The target is a bacterial winged helix-turn-helix domain-containing protein. Its site is mostly helical: one stretch runs from Ile2 to Lys17, with Phe7 prominent, and another carries Trp44 and Glu48, followed by Lys50 in a loop.

Target sequence: MISDIGFAAGAIWKKLKEEGEMVITRLKRKTGLPINMFYMGLGWLAREDKLNFRRERRTIYVSLKDEN

The binder is an antibody Fv, with heavy and light residues marked H: and L:; target residues have no prefix. Numbering is sequential along each chain. Every structure and binding outcome here is a prediction, not a measurement.

Starting design and first lead: VH: EVQLVESGPALVKPTQTLTLTCSFSGFSLSTDFVIISWIRQPPGKALEWLALIMSFTRSSYITYSSSLKTRLTISKDTSKSQVVLTMTNMDPVDTATYYCARIDFLEYSPYGVLDLWGRGTLVTVSS VL: QPVLTQPPSASGTPGQRVTISCSGSSSNIGSNYVSWYQQVPGTAPKLLIYGNDKRPSGVPDRFSGSKSATSASLAISGLQSEDEADYYCAARDSSSSAPVVFGGGTKLTVL

Predicted complex (target, then binder):
Amino acid sequence: MISDIGFAAGAIWKKLKEEGEMVITRLKRKTGLPINMFYMGLGWLAREDKLNFRRERRTIYVSLKDEN
Amino acid sequence: EVQLVESGPALVKPTQTLTLTCSFSGFSLSTDFVIISWIRQPPGKALEWLALIMSFTRSSYITYSSSLKTRLTISKDTSKSQVVLTMTNMDPVDTATYYCARIDFLEYSPYGVLDLWGRGTLVTVSS
Amino acid sequence: QPVLTQPPSASGTPGQRVTISCSGSSSNIGSNYVSWYQQVPGTAPKLLIYGNDKRPSGVPDRFSGSKSATSASLAISGLQSEDEADYYCAARDSSSSAPVVFGGGTKLTVL
């Protein structure tokens, strides 16, 4: 379970690295992760301080933080 | 120019501790989410997974082969772009080629695949 | 013993189609994607197939993979002398902490 969340975080990170900011539901679809594993992987990346979230109306966009 | 290269002794004596280093270029432990795995292959035999490290910028997640976990330690050195494997109490049955490999994520591979392998280093355990 | 079972050897003549089987269980092949690795003698393994049936860039389309239930198959059409190698199937096993479990390997000889 815990290692699976780490792999999910890696898959999410890789997709954002390759394609840049995208709508959160599109990101989930592009990773092919089950919804629960997707959000746990996002939580992992958020804890690592790797994510920006941007809300426009009812749409949430996710991106990797720029390197300091 | 993404590369992995294993280094370490070609010969160790029984009971000694083996230290292997995986040096890499073309990606960074300081900016990238990197997963490095160690795999070994005894002469003429199948591949056996040993350990992995998932390297995050602030932390690491490490897991070991359950049968070998009391003998294995994996760590990273971000500034040197290296991952290090230590295996204690070596025995002649541990004679193998040792590989480091990167797990990367391709389309429809949510748990990753071993996309990039080093050339391997043969370690012989003999008195 | 390897978790995934492969025949220890296979053979064919140039131009033929050869298949290599990989038998597993519900905890590995049955519920996880299969990958295949090619190891030319004296070299490191190379990723050949991932996601059951997908080829990374640079792998010829004469290599194909498939999966049914708890078994997987690698097919090589138009067999060439450079295809002589060891072939390993691999998959995650949900009951294991390992990222992948490997088959025992199949030595392919091109006659």
């Amino acid at each position: 379970m815990i290692s699976d969340i780490g792999f999910a975080a890696g898959a999410i990170w890789k997709k954002l690295k390759e394609e840049g900011e995208m709508v959160i539901t599109r990101l989930k679809r592009k990773t092919g992760l089950p919804i629960n594993m997707f959000y746990m992987g996002l939580g992992w990346l958020a804890r690592e301080d790797k994510l920006n979230f941007r809300r426009e109306r009812r749409t949430i966009y996710v991106s990797l933080k720029d390197e300091n | 120019e993404v590369q992995l290269v294993e280094s370490g002794p070609a010969l160790v004596k029984p009971t000694q501790t083996l230290t292997l280093t995986c040096s890499f270029s073309g990606f960074s432990l300081s900016t990238d989410f990197v997963i490095i795995s160690w795999i070994r292959q005894p002469p003429g035999k199948a591949l056996e997974w040993l350990a992995l490290i998932m390297s995050f910028t602030r932390s690491s997640y490490i897991t070991y082969s359950s049968s070998l976990k009391t003998r294995l330690t994996i760590s990273k050195d971000t500034s040197k772009s290296q991952v290090v494997l230590t295996m204690t109490n070596m025995d002649p049955v541990d004679t193998a080629t040792y590989y480091c490999a990167r797990i990367d994520f391709l389309e429809y591979s949510p748990y990753g695949v071993l996309d990039l392998w080093g050339r391997g280093t043969l370690v012989t355990v003999s008195s | 013993q390897p978790v995934l079972t492969q025949p220890p050897s296979a053979s064919g003549t140039p131009g033929q189609r050869v298949t290599i089987s990989c038998s597993g269980s519900s905890s590995n092949i049955g519920s996880n994607y299969v990958s295949w690795y090619q190891q030319v003698p004296g070299t490191a393994p190379k990723l050949l197939i991932y996601g059951n049936d997908k080829r990374p860039s640079g792998v010829p389309d004469r290599f194909s993979g498939s999966k049914s239930a708890t078994s997987a198959s690698l097919a090589i059409s138009g067999l060439q002398s450079e295809d002589e190698a060891d072939y390993y199937c691999a998959a995650r096993d949900s009951s294991s902490s390992a990222p992948v479990v490997f088959g025992g390997g199949t030595k392919l000889t091109v006659l």

## Design 1: H:F33L and H:F105V

With H:F33L in CDR-H1 and H:F105V in CDR-H3, computed binding goes down. H:Leu33 keeps Gly10 and Trp13 but loses Ala9. H:Val105 keeps Ala11 and makes a backbone hydrogen bond to Lys14, but gives up Phe7 and Gly10. Smaller side chains probably cover this helix less well, though neither edit is tested alone.

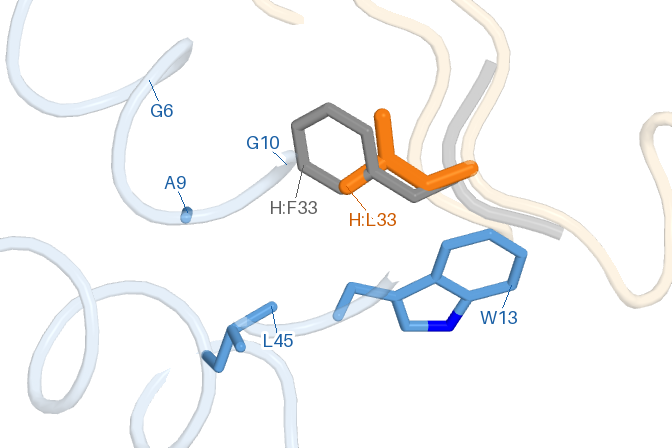
H:F33L near Ala9, Gly10 and Trp13, with the old side chain gray, the new one orange and target residues blue. Throughout, dashed lines are the polar contacts of just the one model drawn; the description keeps to bonds found in a majority of the models.

## Design 2: H:F105Y

H:F105Y leaves computed binding about level. The ring still lies against Phe7, Gly10, Ala11 and Lys14, and its hydroxyl adds a hydrogen bond to the Phe7 backbone, while H:Phe33 loses Ala9. The ring seems to do the work, and H:Phe105 stays.

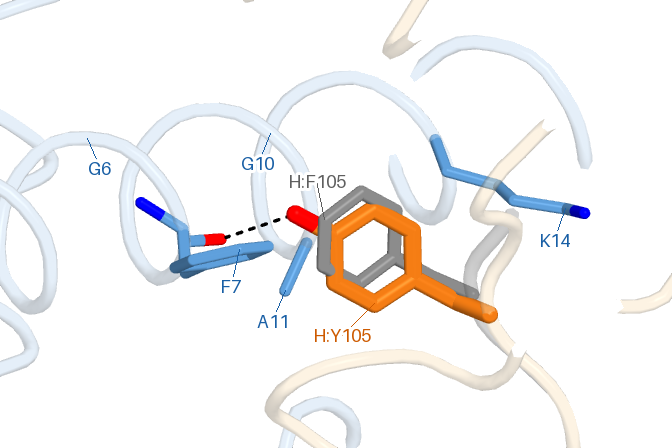
H:F105Y beside Phe7, Gly10, Ala11 and Lys14.

## Design 3: H:R58N

Computed binding goes up with H:R58N in CDR-H2. The arginine contacts Glu48 but sits near the like-charged Arg47; asparagine only grazes Glu48. Relief of that repulsion plausibly outweighs the lost contacts, including the H:Asp32 salt bridge to Lys17. This becomes the current lead.

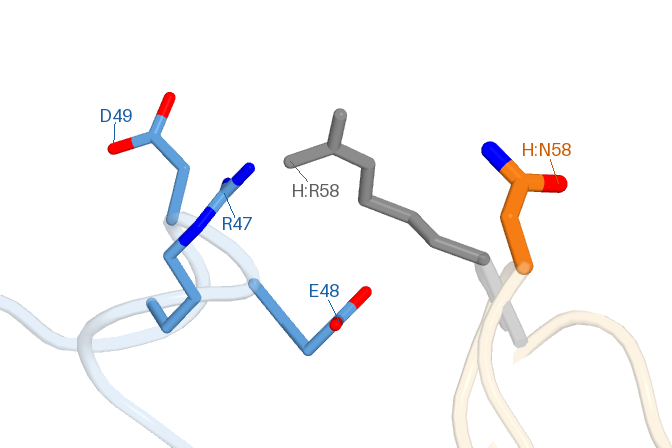
H:R58N beside Arg47 and Glu48.

## Design 4: H:M54N and H:N58Y

Pairing H:M54N with H:N58Y, both in CDR-H2, sends computed binding sharply down. Methionine lies across Ser3, Gly6, Phe7 and Trp44, whereas the shorter, polar asparagine just brushes Trp44. H:Tyr58 gains contact with Arg47 and Glu48, but H:Thr57 loses its hydrogen bond to Glu48. Lost hydrophobic packing is a likely cause, though not isolated.

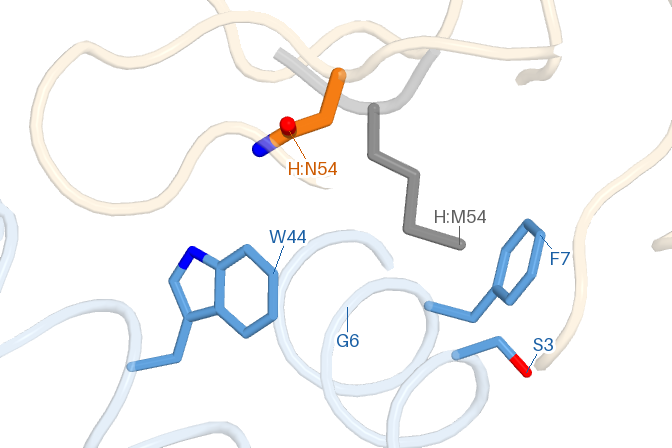
H:M54N among Ser3, Gly6, Phe7 and Trp44.

## Design 5: H:F56N and H:Y61I

With H:F56N and H:Y61I, again in CDR-H2, computed binding goes up. Position 56 exchanges Trp13, Leu45 and Lys50 for Trp44, keeping Glu48. Position 61 keeps Ile2 and trades Ser3 for Trp44, a natural partner for isoleucine. H:Thr57 now makes backbone hydrogen bonds with Glu48, suggesting a better-seated loop. Both edits enter the current lead and share the credit.

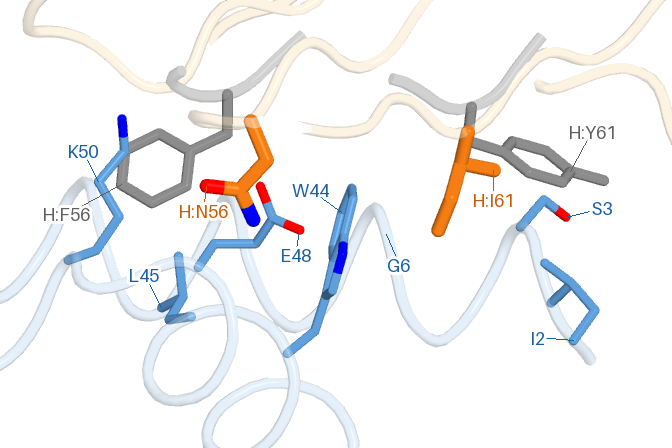
H:F56N and H:Y61I with Ile2, Trp44 and Glu48.

## Design 6: H:F33Y and H:S59P

Computed binding goes down steeply for H:F33Y with H:S59P in CDR-H2. The complex cannot be modelled reliably, so the new contacts are unknown. In the current lead, H:Phe33 nestles among Ala9, Gly10, Trp13, Trp44 and Leu45, where a hydroxyl might not fit. H:Ser59 hydrogen-bonds to Trp44 and Glu48, and proline has neither its hydroxyl nor its backbone NH.

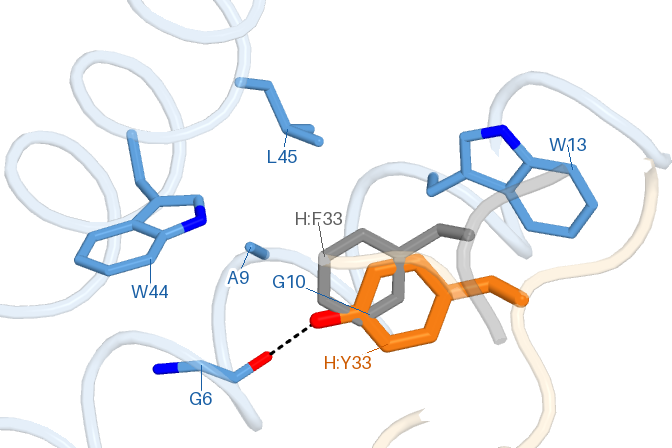
H:F33Y with Ala9, Gly10, Trp13, Trp44 and Leu45.

## Design 7: H:Y111I

H:Y111I in CDR-H3 makes little difference to computed binding. Isoleucine rests against Phe7 as tyrosine does, so an aromatic ring appears unnecessary here. The current lead keeps tyrosine.

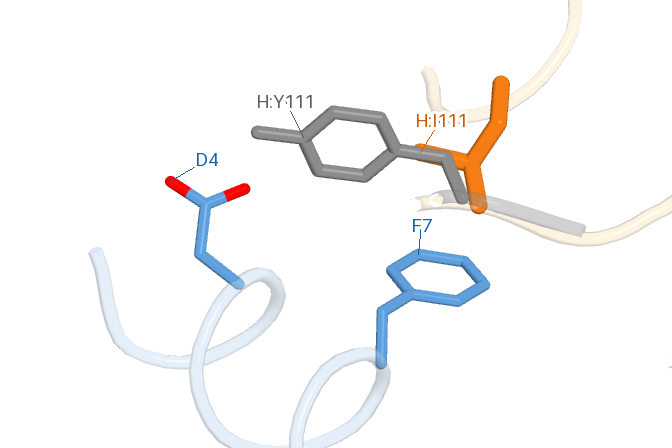
H:Y111I near Asp4 and Phe7.

## Design 8: H:N56K and H:N58K

Under H:N56K and H:N58K, computed binding goes far down. H:Lys56 leaves Trp44 and lies against Lys50, H:Lys58 returns a positive charge near Arg47, and H:Thr57 lets go of Glu48. Although Glu48 is acidic, its basic neighbors probably make this a poor place for lysines.

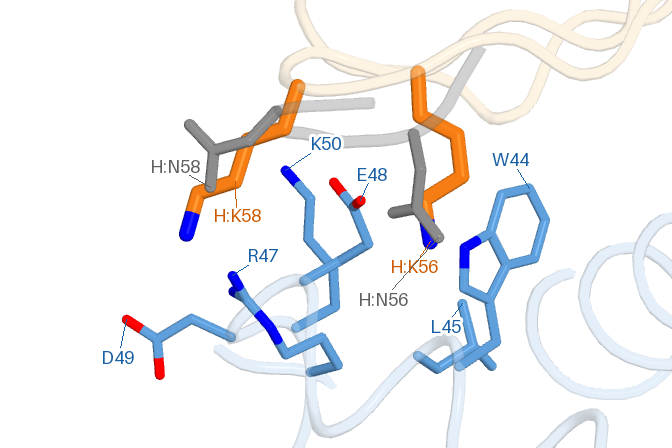
H:N56K and H:N58K around Arg47, Glu48 and Lys50.

## Design 9: H:I61V

Trimming a carbon with H:I61V takes computed binding down. Valine still reaches Ile2 and Trp44 and adds Ser3, so its own contacts do not explain the drop. H:Thr57 loses part of its hold on Glu48, perhaps because the loop shifts.

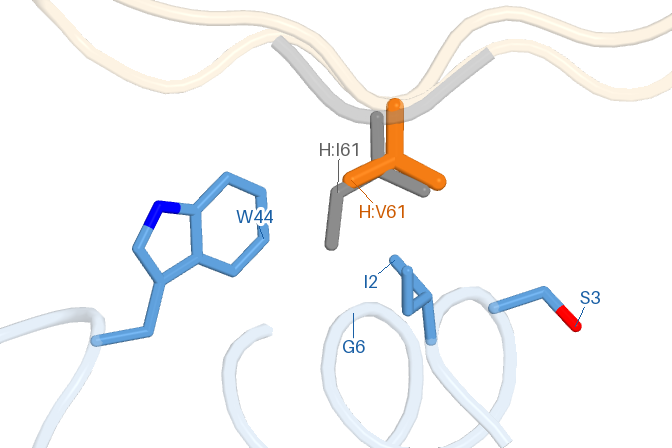
H:I61V near Ile2, Ser3 and Trp44.

## Design 10: H:N56R

H:N56R alone drives computed binding a long way down. Arginine finds a salt bridge with Glu67, but abandons Trp44 and Glu48 and approaches the positive Lys50. H:Thr57 again loses its backbone bonds with Glu48. As with lysine, a long cation here seems to unseat the loop.

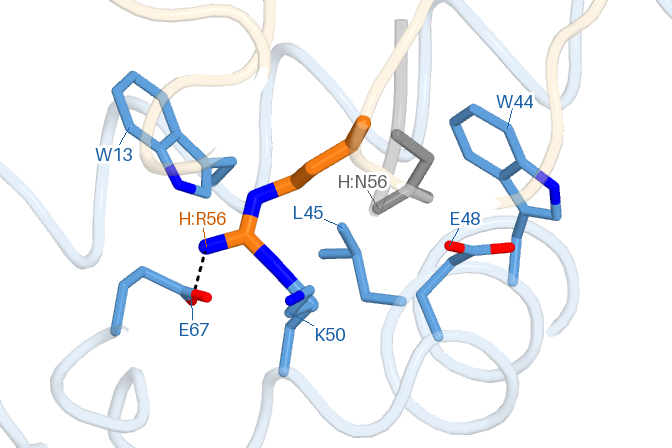
H:N56R with Trp44, Glu48, Lys50 and Glu67.

## Design 11: H:I35V and H:S59R

Combining H:I35V in CDR-H1 with H:S59R, computed binding goes down heavily. Valine falls short of Phe7, which isoleucine touches. Arginine rests against Glu48 without serine's hydrogen bonds to it or to Trp44, and H:Thr57 disengages from Glu48 too. Either edit could be responsible.

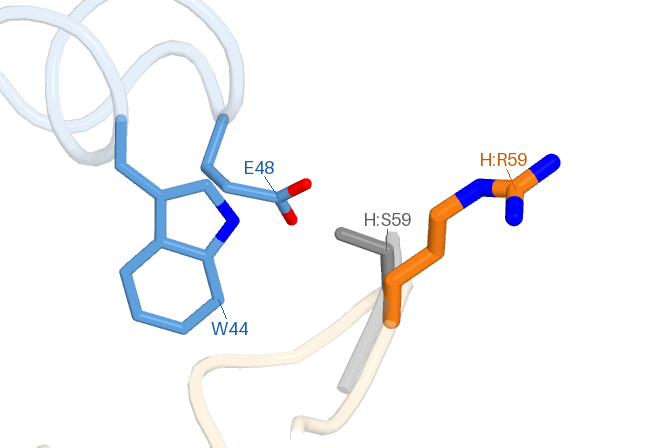
H:S59R beside Trp44 and Glu48.

## Design 12: H:N58H and L:P99Y

For H:N58H with L:P99Y in CDR-L3, computed binding goes up. Histidine keeps the backbone hydrogen bond to Glu48 and adds packing there while probably remaining mostly neutral. Tyrosine offers Phe7 a broader surface than proline does. H:Ile103 loses Phe7 and L:Arg92 its salt bridge to Asp4, yet the pair becomes the current lead, with their separate contributions unknown.

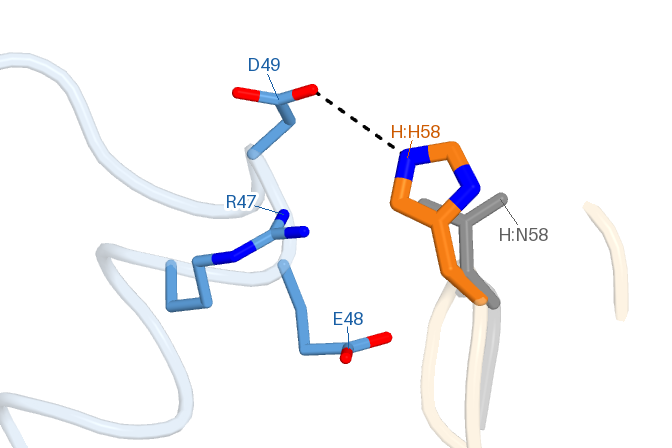
H:N58H beside Arg47 and Glu48.

## Design 13: H:D32R and H:Y111F

Computed binding goes down with H:D32R in CDR-H1 and H:Y111F. Position 32 still touches Trp13 but now puts a positive charge near Lys17. Position 111 keeps Phe7 and has already tolerated isoleucine, making the charge reversal the likelier culprit.

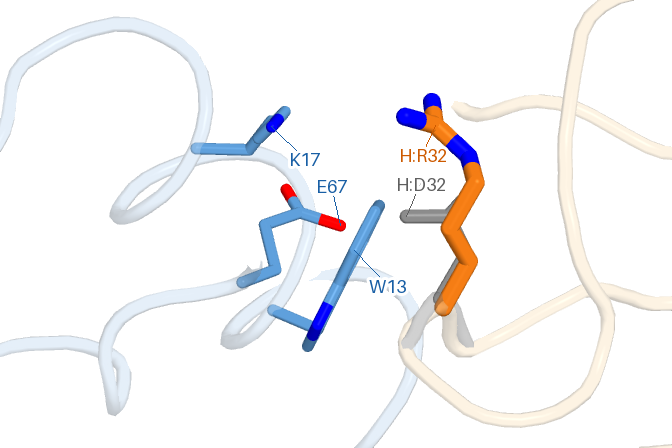
H:D32R near Trp13 and Lys17.

## Design 14: H:T31D and H:I61F

H:T31D in CDR-H1 and H:I61F together bring computed binding down sharply. Aspartate loses threonine's faint contacts with Trp13, Lys50 and Asp66. Phenylalanine keeps Ile2 and Trp44, but H:Phe33 and H:Asn56 lose Trp44, and H:Thr57 loses a backbone bond to Glu48. The bulkier ring may displace its neighbors, despite renewed contacts with Asp4 elsewhere; the aspartate could also contribute.

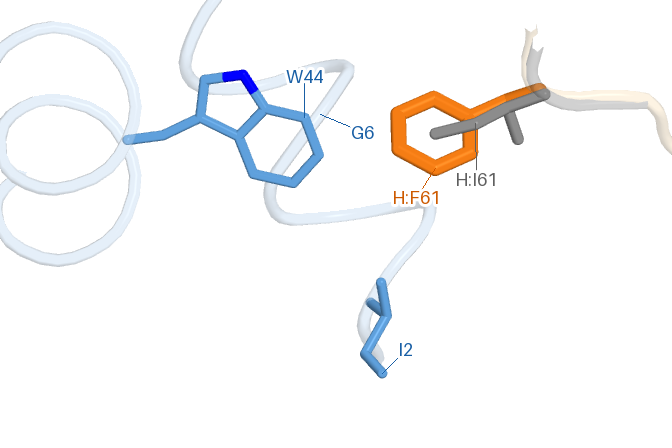
H:I61F near Ile2 and Trp44, with the old binder laid onto the new pose.

## Design 15: H:N56G and H:D104E

With H:N56G and H:D104E in CDR-H3, computed binding goes down. Glutamate preserves the Lys14 salt bridge and adds packing. Glycine, however, scarcely reaches Trp44 or Glu48, while H:Ser59 loses its bond to Trp44 and H:Phe33 loses Leu45. The missing asparagine side chain is the more plausible cause.

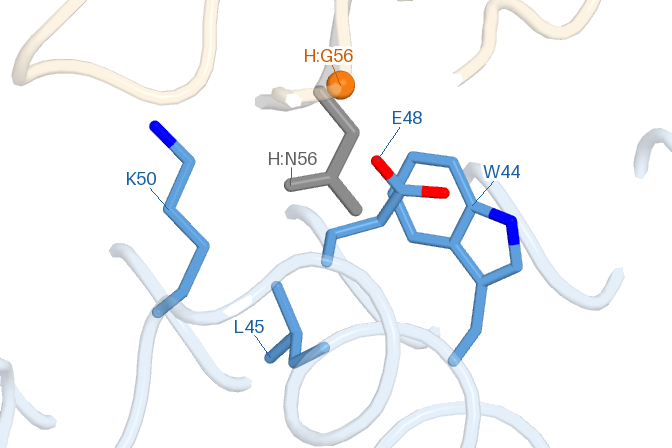
H:N56G near Trp44 and Glu48.

## What the predictions favor

Design 12 is the best overall, carrying H:F56N, H:R58H, H:Y61I and L:P99Y. Its interface is confidently modelled, and its computed binding is far above the start.

Final sequence: VH: EVQLVESGPALVKPTQTLTLTCSFSGFSLSTDFVIISWIRQPPGKALEWLALIMSNTHSSIITYSSSLKTRLTISKDTSKSQVVLTMTNMDPVDTATYYCARIDFLEYSPYGVLDLWGRGTLVTVSS VL: QPVLTQPPSASGTPGQRVTISCSGSSSNIGSNYVSWYQQVPGTAPKLLIYGNDKRPSGVPDRFSGSKSATSASLAISGLQSEDEADYYCAARDSSSSAYVVFGGGTKLTVL

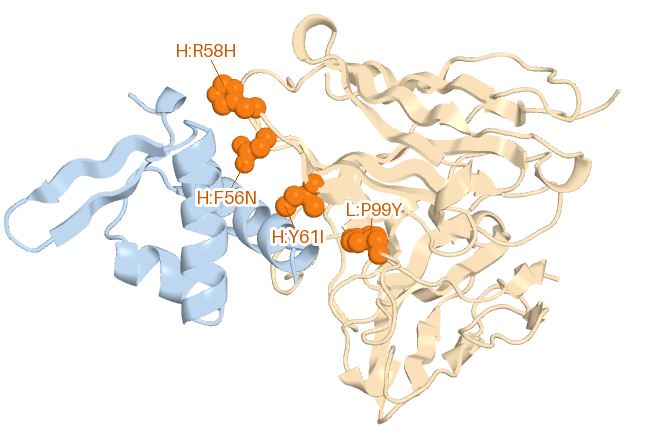
The final complex, with the target pale blue, the binder pale orange and side chains that differ from the start as orange spheres.

The predictions favor broad hydrophobic cover of the first helix. Aromatic rings at H:33 and H:105 lie over Gly10 and its neighbors, while H:Ile35, H:Met54, L:Tyr99 and a tolerant hydrophobic position at H:111 surround Phe7. An acid at H:104 pairs with Lys14.

At Trp44 and Glu48, they favor compact polar residues, H:Asn56, H:Thr57 and H:Ser59, with hydrogen bonds from the latter two holding the loop in place. Histidine or asparagine suits H:58, and isoleucine fits best at H:61, against Ile2 and Trp44.

Avoid arginine or lysine facing Lys17, Arg47 or Lys50, smaller side chains at H:33, H:35, H:54 and H:105, and edits that loosen the hydrogen bonds around Glu48, remembering that several of these preferences rest on paired edits.